# Reading an antibody interface on a peptidyl-prolyl isomerase

The target was a peptidyl-prolyl cis-trans isomerase from a Candidatus Saccharibacteria bacterium, possibly one domain of a larger protein.

Target sequence: MVQPVTELQVIDLVPGTGAEVKADSAFKAHYTGAFAVNGEIFGSTKNDEPLDFTFDSVLPGWQQGVPGTKVGGIRRLIIPASLAYGEAPEGYIPNAQSRPLGALVFDVEVISIN

The binder was an antibody Fv, with heavy (HC) and light (LC) chains each numbered sequentially. Residues without a chain label belong to the target.

Starting design: VH: EVKLLESGPGLVQPSQTLSLTCTVSGFSVKHYTVSWVRQPPGKGLEWIAAIDSKGDKLYNSALKSRLSINRDTSKSQVFLKMNSLQTEDTAIYFCTRDTPFGLILYWGPGTMVTVSS VL: DIQMTQSPPSLSASLGDKVTITCQASQDIGLILAWYQQKPGKAPRQLIRYASWLGLGTPSRFSGSGSGRDFSFSISNVASEDIASYYCLQMDRGYTFGAGTKLEIK

A model of the two together, with the target as the first chain:
């Protein structure tokens, strides 16, 4: 039985050693995003360049969960649907072709603070 | 910093083809969705077309038969063509960029296009 | 296509009032809705993303709520700098703006 995600969970998979991301930071990061229900990846920068972010450009779950991550660190965010794109409707099938509804998991690797 | 700048002909005649260019800086066109949005004088905003990071194109269904969006990633440019112009196509045309997670955040200042005989 | 019905088309308010604007989607769009402010002669500015999340620099007197099909945007303590047009935008399937609401101060 898959446990529901009801609140943001923040897990440091790799502690960073560099400067700390703050709520007003612009930063460069890699991410991999997946559906919490089945682990299917809907987006990743892994074989591409890292992207630039500001906290007005991210999901609410990132806005709450990424501050405090240090450069060189990897933080896992387990994000309830209410802090992402919203609940999946009945019969929704998560796949890479649709907006990722429901609870999500992101691994965020902070590369630099701008 | 992210910047977008529209350029176009200003005045065009009915039945002609509109060609608009959005020149961007501060990001790579190949990583973000860029859209065109228009606004007739005194009226509301209307989204018209987008090209995403994969190069896939999306068009407003009411206008689709007249539209073509393309990009040149090496020149940091996105292009819009609209055929068979009519006076109702008179508007300010904006280009916009989405965030990585899908919402329009950045806007250019817009360019006025007047379609008149 | 998803249609967005925004109301009212215009509002007249006194300074200090609370005003509310609504948008209704023709289909469930989750939280994939943003609110934009446009002052005359300017490009729009995003105020709220994902239905209720304030943008950086958006004053706290702005708020948004809703999910699915029904969404509200409110300005408490209306100020003279709030004279603008306001638009919702859904981005779940394609992109659809509401028709807009013009706010004027009495």
């Amino acid at each position: 039985m898959v446990q529901p995600v009801t609140e943001l969970q923040v897990i440091d998979l790799v502690p960073g050693t560099g400067a700390e991301v703050k709520a007003d930071s612009a930063f460069k990061a890699h991410y991999t995003g997946a559906f919490a229900v089945n682990g299917e990846i809907f987006g990743s920068t892994k074989n591409d360049e890292p992207l630039d972010f500001t906290f007005d450009s991210v999901l609410p779950g990132w806005q709450q969960g990424v501050p405090g991550t240090k450069v060189g660190g990897i933080r896992r965010l387990i994000i309830p649907a209410s802090l992402a794109y919203g609940e999946a409707p009945e019969g929704y099938i998560p796949n890479a072709q649709s907006r990722p509804l429901g609870a999500l998991v992101f691994d965020v690797e902070v590369i630099s603070i701008n | 910093e992210v910047k977008l700048l529209e350029s176009g002909p200003g005045l065009v005649q009915p039945s002609q083809t509109l060609s608009l260019t959005c020149t961007v800086s501060g990001f790579s066109v190949k990583h973000y969705t860029v859209s065109w949005v228009r606004q007739p004088p005194g009226k509301g905003l209307e989204w018209i077309a987008a090209i995403d990071s994969k190069g896939d194109k999306l068009y407003n269904s009411a206008l689709k038969s007249r539209l073509s969006i393309n990009r040149d990633t090496s020149k940091s440019q996105v292009f819009l063509k609209m055929n068979s112009l009519q006076t109702e196509d008179t508007a300010i045309y904006f280009c916009t960029r989405d965030t990585p997670f899908g919402l329009i955040l950045y806007w250019g200042p817009g360019t006025m296009v007047t379609v008149s005989s | 296509d998803i249609q967005m019905t925004q109301s009212p088309p215009s509002l007249s308010a006194s300074l200090g009032d609370k005003v509310t604007i609504t948008c209704q989607a023709s289909q469930d769009i989750g939280l994939i809705l943003a609110w934009y402010q446009q002052k005359p002669g300017k490009a729009p500015r995003q105020l709220i993303r994902y239905a209720s999340w304030l943008g950086l620099g958006t004053p706290s007197r702005f708020s948004g709520s809703g999910s699915g099909r029904d969404f509200s945007f409110s300005i408490s303590n209306v100020a003279s700098e709030d004279i603008a047009s306001y638009y919702c935008l859904q981005m779940d399937r394609g992109y659809t703006f509401g028709a807009g609401t013009k706010l004027e101060i009495k």

The site included a hydrophobic pocket lined by Tyr31, Phe53, Val58, Leu59, Trp62 and Phe106. Beside it lay the loop carrying Asp56 and Ser57, a short helix, and the loops around Tyr85 and Arg99.

All structures and outcomes here were predicted by computer, and binding was never measured. Each candidate was made from, and compared with, the parent sequence, meaning the best design up to that point.

## LC Leu31Ile

Against the target, the LC Leu31Ile candidate was predicted to perform far worse than the parent sequence. In CDR-L1, leucine had rested against Ser82, Tyr85 and Gly86, sharing a backbone-to-backbone hydrogen bond with Tyr85. Isoleucine lost that bond and the Ser82 contact. Its branch sits closer to the main chain and may have hindered the backbones' approach.

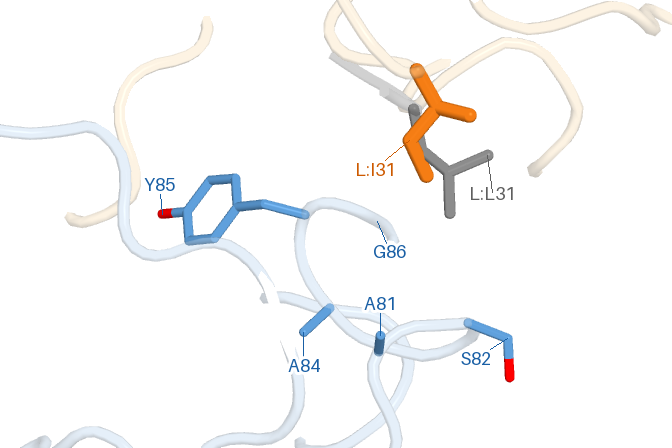
LC Leu31Ile near Ser82, Tyr85 and Gly86, with the old side chain gray, the new one orange and target residues blue. Throughout, dashed lines are the polar contacts of just the one model drawn; only those that persist from model to model count as bonds in the text.

## LC Tyr50Lys

Under LC Tyr50Lys, modelled binding was much worse. The CDR-L2 tyrosine had lain against Leu59, Pro60 and Tyr85. The candidate could not be placed reliably on the target, so its contacts were unknown. A flexible, charged chain was probably a poor replacement for a ring on this largely nonpolar patch.

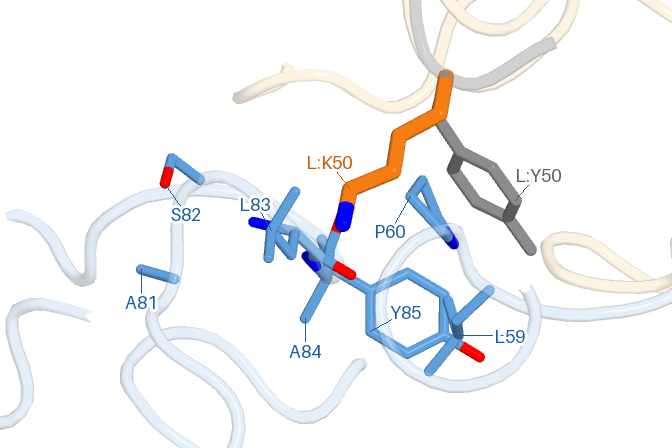
LC Tyr50Lys, overlaid on the parent's pose, near Leu59, Pro60 and Tyr85.

## HC Pro100Val

The predicted effect of HC Pro100Val was stronger binding. Proline in CDR-H3 had contacted Leu51 and Phe53; valine kept these and also reached Tyr31. A branched hydrophobic side chain seemed to cover the pocket's edge more fully, though releasing proline's backbone constraint may also have helped. The substitution was carried forward.

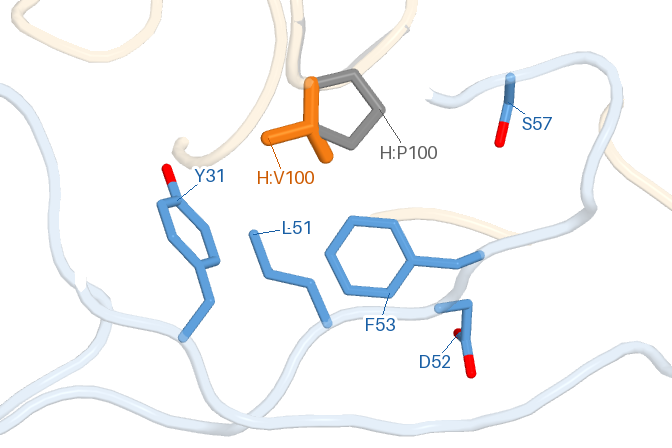
HC Pro100Val beside Tyr31, Leu51 and Phe53.

## LC Trp53Phe

The LC Trp53Phe candidate was predicted to outperform the parent sequence. This CDR-L2 tryptophan had touched Pro60, Gln63, Gln64 and Leu83, whereas phenylalanine met only Pro60 and Leu83. The smaller ring perhaps preserved the useful nonpolar packing without crowding the glutamines, a reminder that more contact need not mean a better fit. This substitution was also retained.

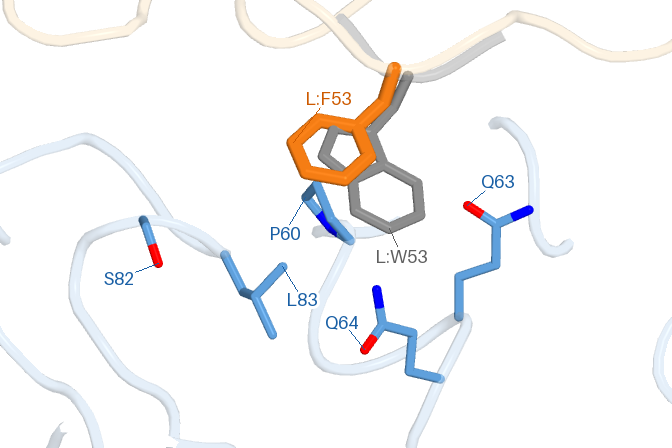
LC Trp53Phe among Pro60, Gln63, Gln64 and Leu83.

## LC Arg49Asn

With LC Arg49Asn, computed binding fell sharply. Although a framework residue, the arginine had hydrogen-bonded to Gln63 and to the backbones of Phe55 and Val58, while lying against Asp56. Asparagine merely grazed Asp56 and Gln63. It was presumably too short to sustain that network, and it lacked a positive charge to complement the aspartate.

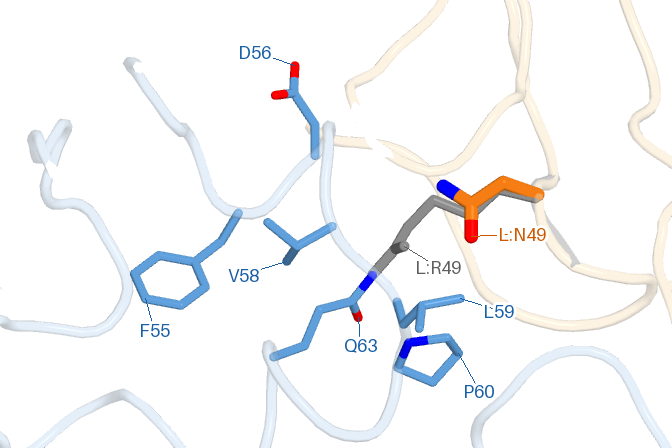
LC Arg49Asn facing Phe55, Asp56, Val58 and Gln63.

## HC Phe101Val

The expected effect of HC Phe101Val was much weaker binding. The CDR-H3 phenylalanine had filled the pocket, contacting Tyr31, Phe53, Val58, Leu59, Trp62 and Phe106. Valine lost Tyr31 and Phe53 but kept the rest, along with a backbone hydrogen bond to Tyr85. New hydrogen bonds, from its backbone to that of Leu59 and from HC Thr99 to the Ser57 backbone, apparently could not compensate for an underfilled aromatic pocket.

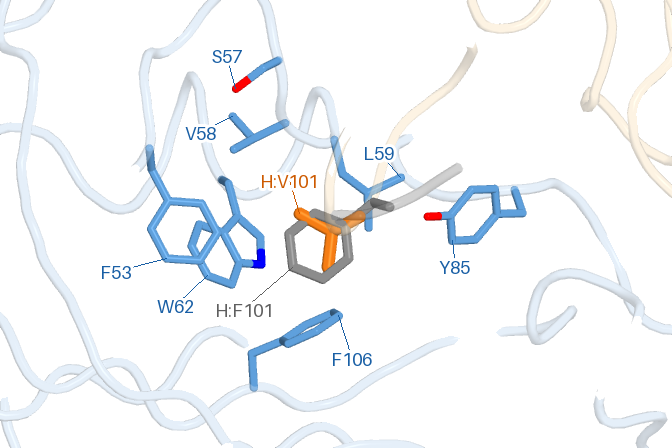
HC Phe101Val with Phe53, Val58, Leu59, Trp62, Tyr85 and Phe106.

## HC Ser53Lys

Against the target, HC Ser53Lys was modelled as roughly on par with the parent sequence. The CDR-H2 serine had made no consistent contact, and the longer lysine only brushed Tyr31. The position seemed too peripheral for this change to matter, and serine stayed.

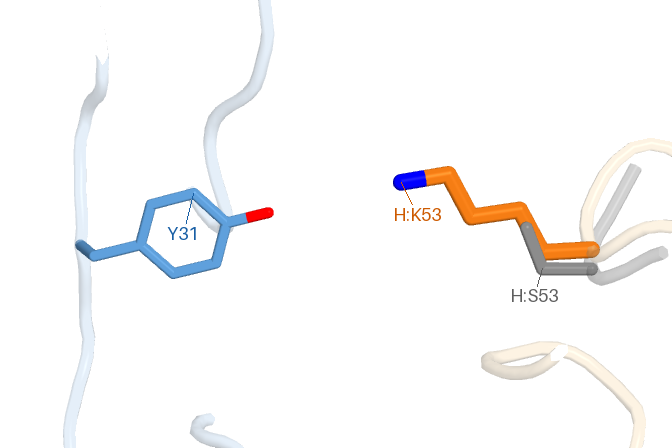
HC Ser53Lys near Tyr31.

## HC Tyr32Ser + LC Ile32Arg

Under HC Tyr32Ser + LC Ile32Arg, predicted binding was far worse. In CDR-H1, serine gave up the tyrosine's faint contacts with Leu51 and Asp52. In CDR-L1, arginine kept the isoleucine's contact with Tyr85 and added Arg99, bringing like charges together. HC Phe101 also lost Tyr31. Charge repulsion or loss of the tyrosine ring could have contributed, but the paired substitutions could not be separated.

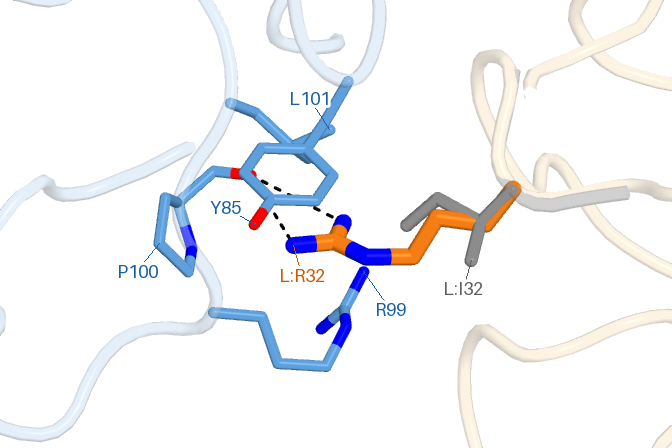
LC Ile32Arg beside Tyr85 and Arg99.

## HC Leu105Ile

The computed effect of HC Leu105Ile was weaker binding. Both isomers lay against Asp56 and Ser57, so the direct contacts did not explain the result. Elsewhere, HC Thr99 and HC Leu103 gained interactions with Ser57, while HC Phe101 lost Tyr31. The altered branching may have nudged CDR-H3 within the pocket.

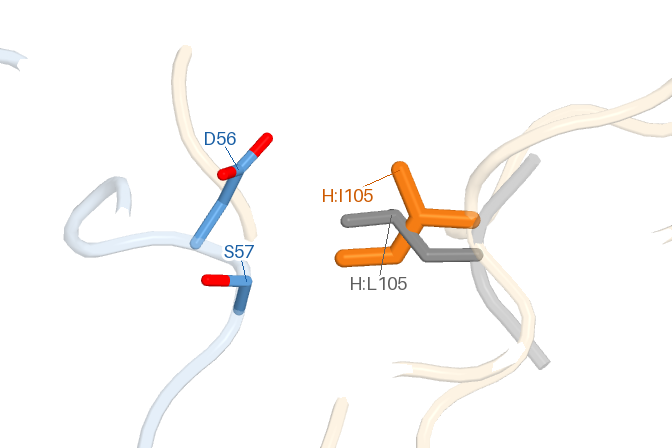
HC Leu105Ile against Asp56 and Ser57.

## HC Tyr32Pro + HC Thr99Ser

The HC Tyr32Pro + HC Thr99Ser candidate was predicted to perform worse than the parent sequence. Proline lost the tyrosine's slight reach to Leu51 and Asp52, while serine preserved the threonine's contact with Ser57. Neighboring HC Val100 no longer met Tyr31. Either substitution might have changed how the heavy-chain loops were supported.

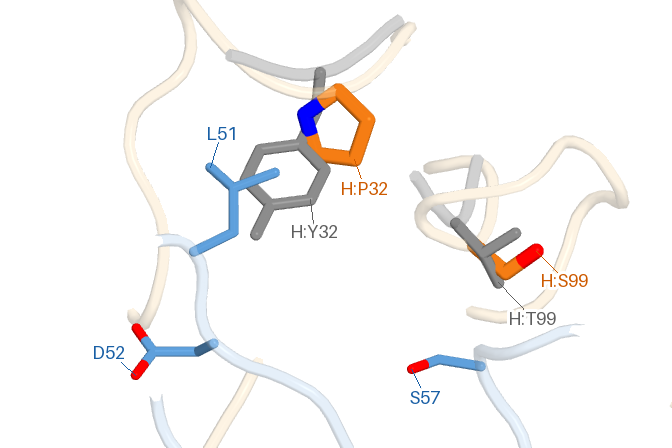
HC Tyr32Pro + HC Thr99Ser near Leu51, Asp52 and Ser57.

## HC His31Lys

Under HC His31Lys, modelled binding was essentially unaffected. The CDR-H1 histidine had rested on Leu51; lysine did so too and extended to Glu49. Opposite charges can attract, but at an exposed edge water may offset the benefit. Histidine was kept.

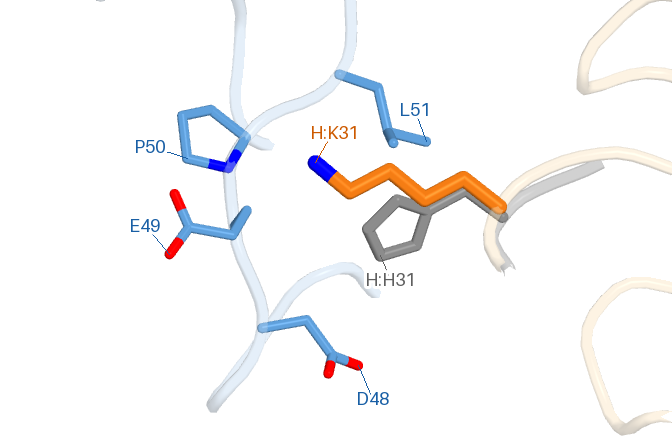
HC His31Lys near Glu49 and Leu51.

## HC Tyr106Phe + LC Leu31Pro

The expected effect of HC Tyr106Phe + LC Leu31Pro was far weaker binding. In CDR-H3, phenylalanine lost the tyrosine's marginal contacts with Thr54 and Ser57. In CDR-L1, proline still met Tyr85 and Gly86 but lost Ser82 and the backbone hydrogen bond with Tyr85, just as isoleucine had. That parallel made the constrained proline a plausible cause, although the heavy-chain substitution could not be excluded.

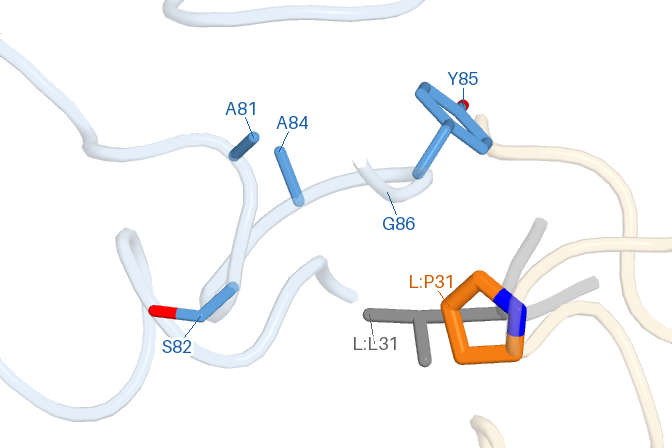
LC Leu31Pro beside Ser82, Tyr85 and Gly86.

## LC Ile32Val

The LC Ile32Val candidate was computed to perform about as well as the parent sequence. Valine maintained the Tyr85 contact and also touched Arg99. Trimming a carbon while staying branched and nonpolar seemed to be tolerated here. With no clear gain, isoleucine remained.

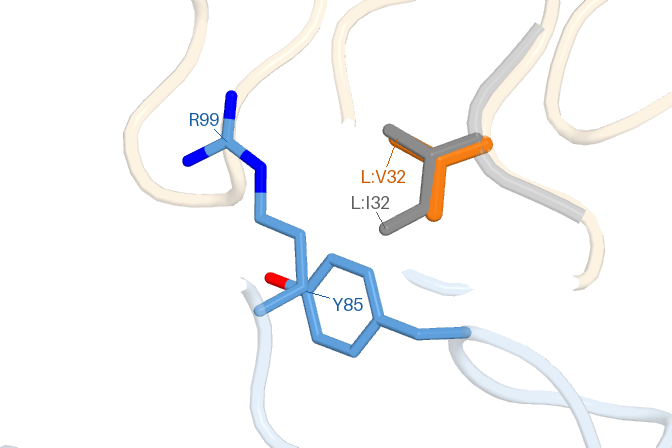
LC Ile32Val with Tyr85 and Arg99.

## LC Arg49Thr

Under LC Arg49Thr, predicted binding was much worse. Threonine only skimmed Gln63, giving up the hydrogen bonds to Phe55, Val58 and Gln63 and the contact with Asp56. The heavy chain gained contacts at Leu51 and Ser57, but HC Phe101 lost Tyr31. As with asparagine, polarity alone appeared insufficient without arginine's reach and charged tip.

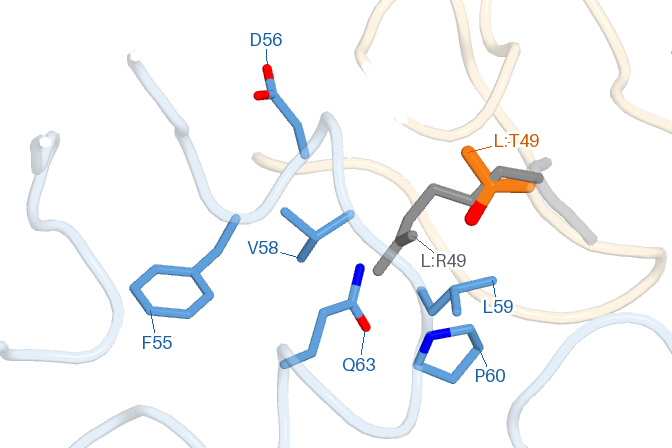
LC Arg49Thr facing Phe55, Asp56, Val58 and Gln63.

## LC Asp28Tyr + LC Met91Thr

The predicted effect of LC Asp28Tyr + LC Met91Thr was stronger binding. Neither original residue held a stable contact in the parent sequence. The CDR-L1 tyrosine hydrogen-bonded to the Glu87 backbone and lay against Pro89 and Leu101, a natural role for a ring with a polar tip. The CDR-L3 threonine only grazed Arg99, but LC Asp92 gained a hydrogen bond to the Arg99 backbone and LC Arg93 met Ser98. Either substitution could have contributed, and both were kept.

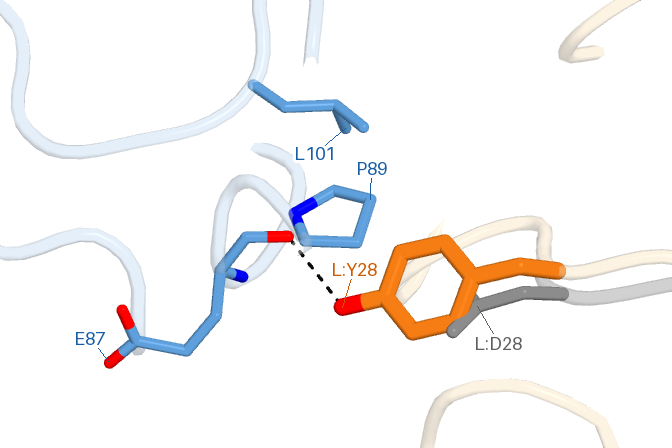
LC Asp28Tyr beside Glu87, Pro89 and Leu101.

## The resulting design

The best design combined HC Pro100Val with LC Asp28Tyr, LC Trp53Phe and LC Met91Thr. Its predicted binding was far better than that of the starting design, and its interface was modelled with confidence.

Final design: VH: EVKLLESGPGLVQPSQTLSLTCTVSGFSVKHYTVSWVRQPPGKGLEWIAAIDSKGDKLYNSALKSRLSINRDTSKSQVFLKMNSLQTEDTAIYFCTRDTVFGLILYWGPGTMVTVSS VL: DIQMTQSPPSLSASLGDKVTITCQASQYIGLILAWYQQKPGKAPRQLIRYASFLGLGTPSRFSGSGSGRDFSFSISNVASEDIASYYCLQTDRGYTFGAGTKLEIK

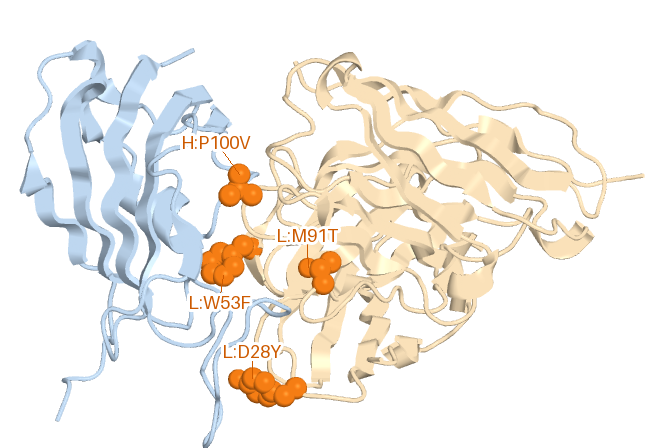
The final complex, with the target pale blue, the binder pale orange and side chains differing from the start as orange spheres.

## What the target wants from a binder

The predictions favored hydrophobic CDR-H3 residues at the pocket: a phenylalanine ring at HC 101 to fill it and valine at HC 100 to cover its edge. Leucine was preferred over isoleucine at HC 105.

On the light chain, they favored arginine at LC 49 for the hydrogen-bond network around Asp56, tyrosine at LC 50 against Leu59, Pro60 and Tyr85, and phenylalanine over tryptophan at LC 53. Leucine at LC 31 accompanied backbone pairing with Tyr85. Tyrosine at LC 28 and threonine at LC 91, tested only together, extended the interface toward Pro89 and Ser98. Lysine at HC 31 or HC 53 and valine at LC 32 made little predicted difference.

The models argued against shrinking HC Phe101, shortening LC Arg49, putting lysine at LC 50 or isoleucine at LC 31. Proline at LC 31, arginine at LC 32 and replacement of HC Tyr32 also warranted caution, though each was tested only alongside another substitution.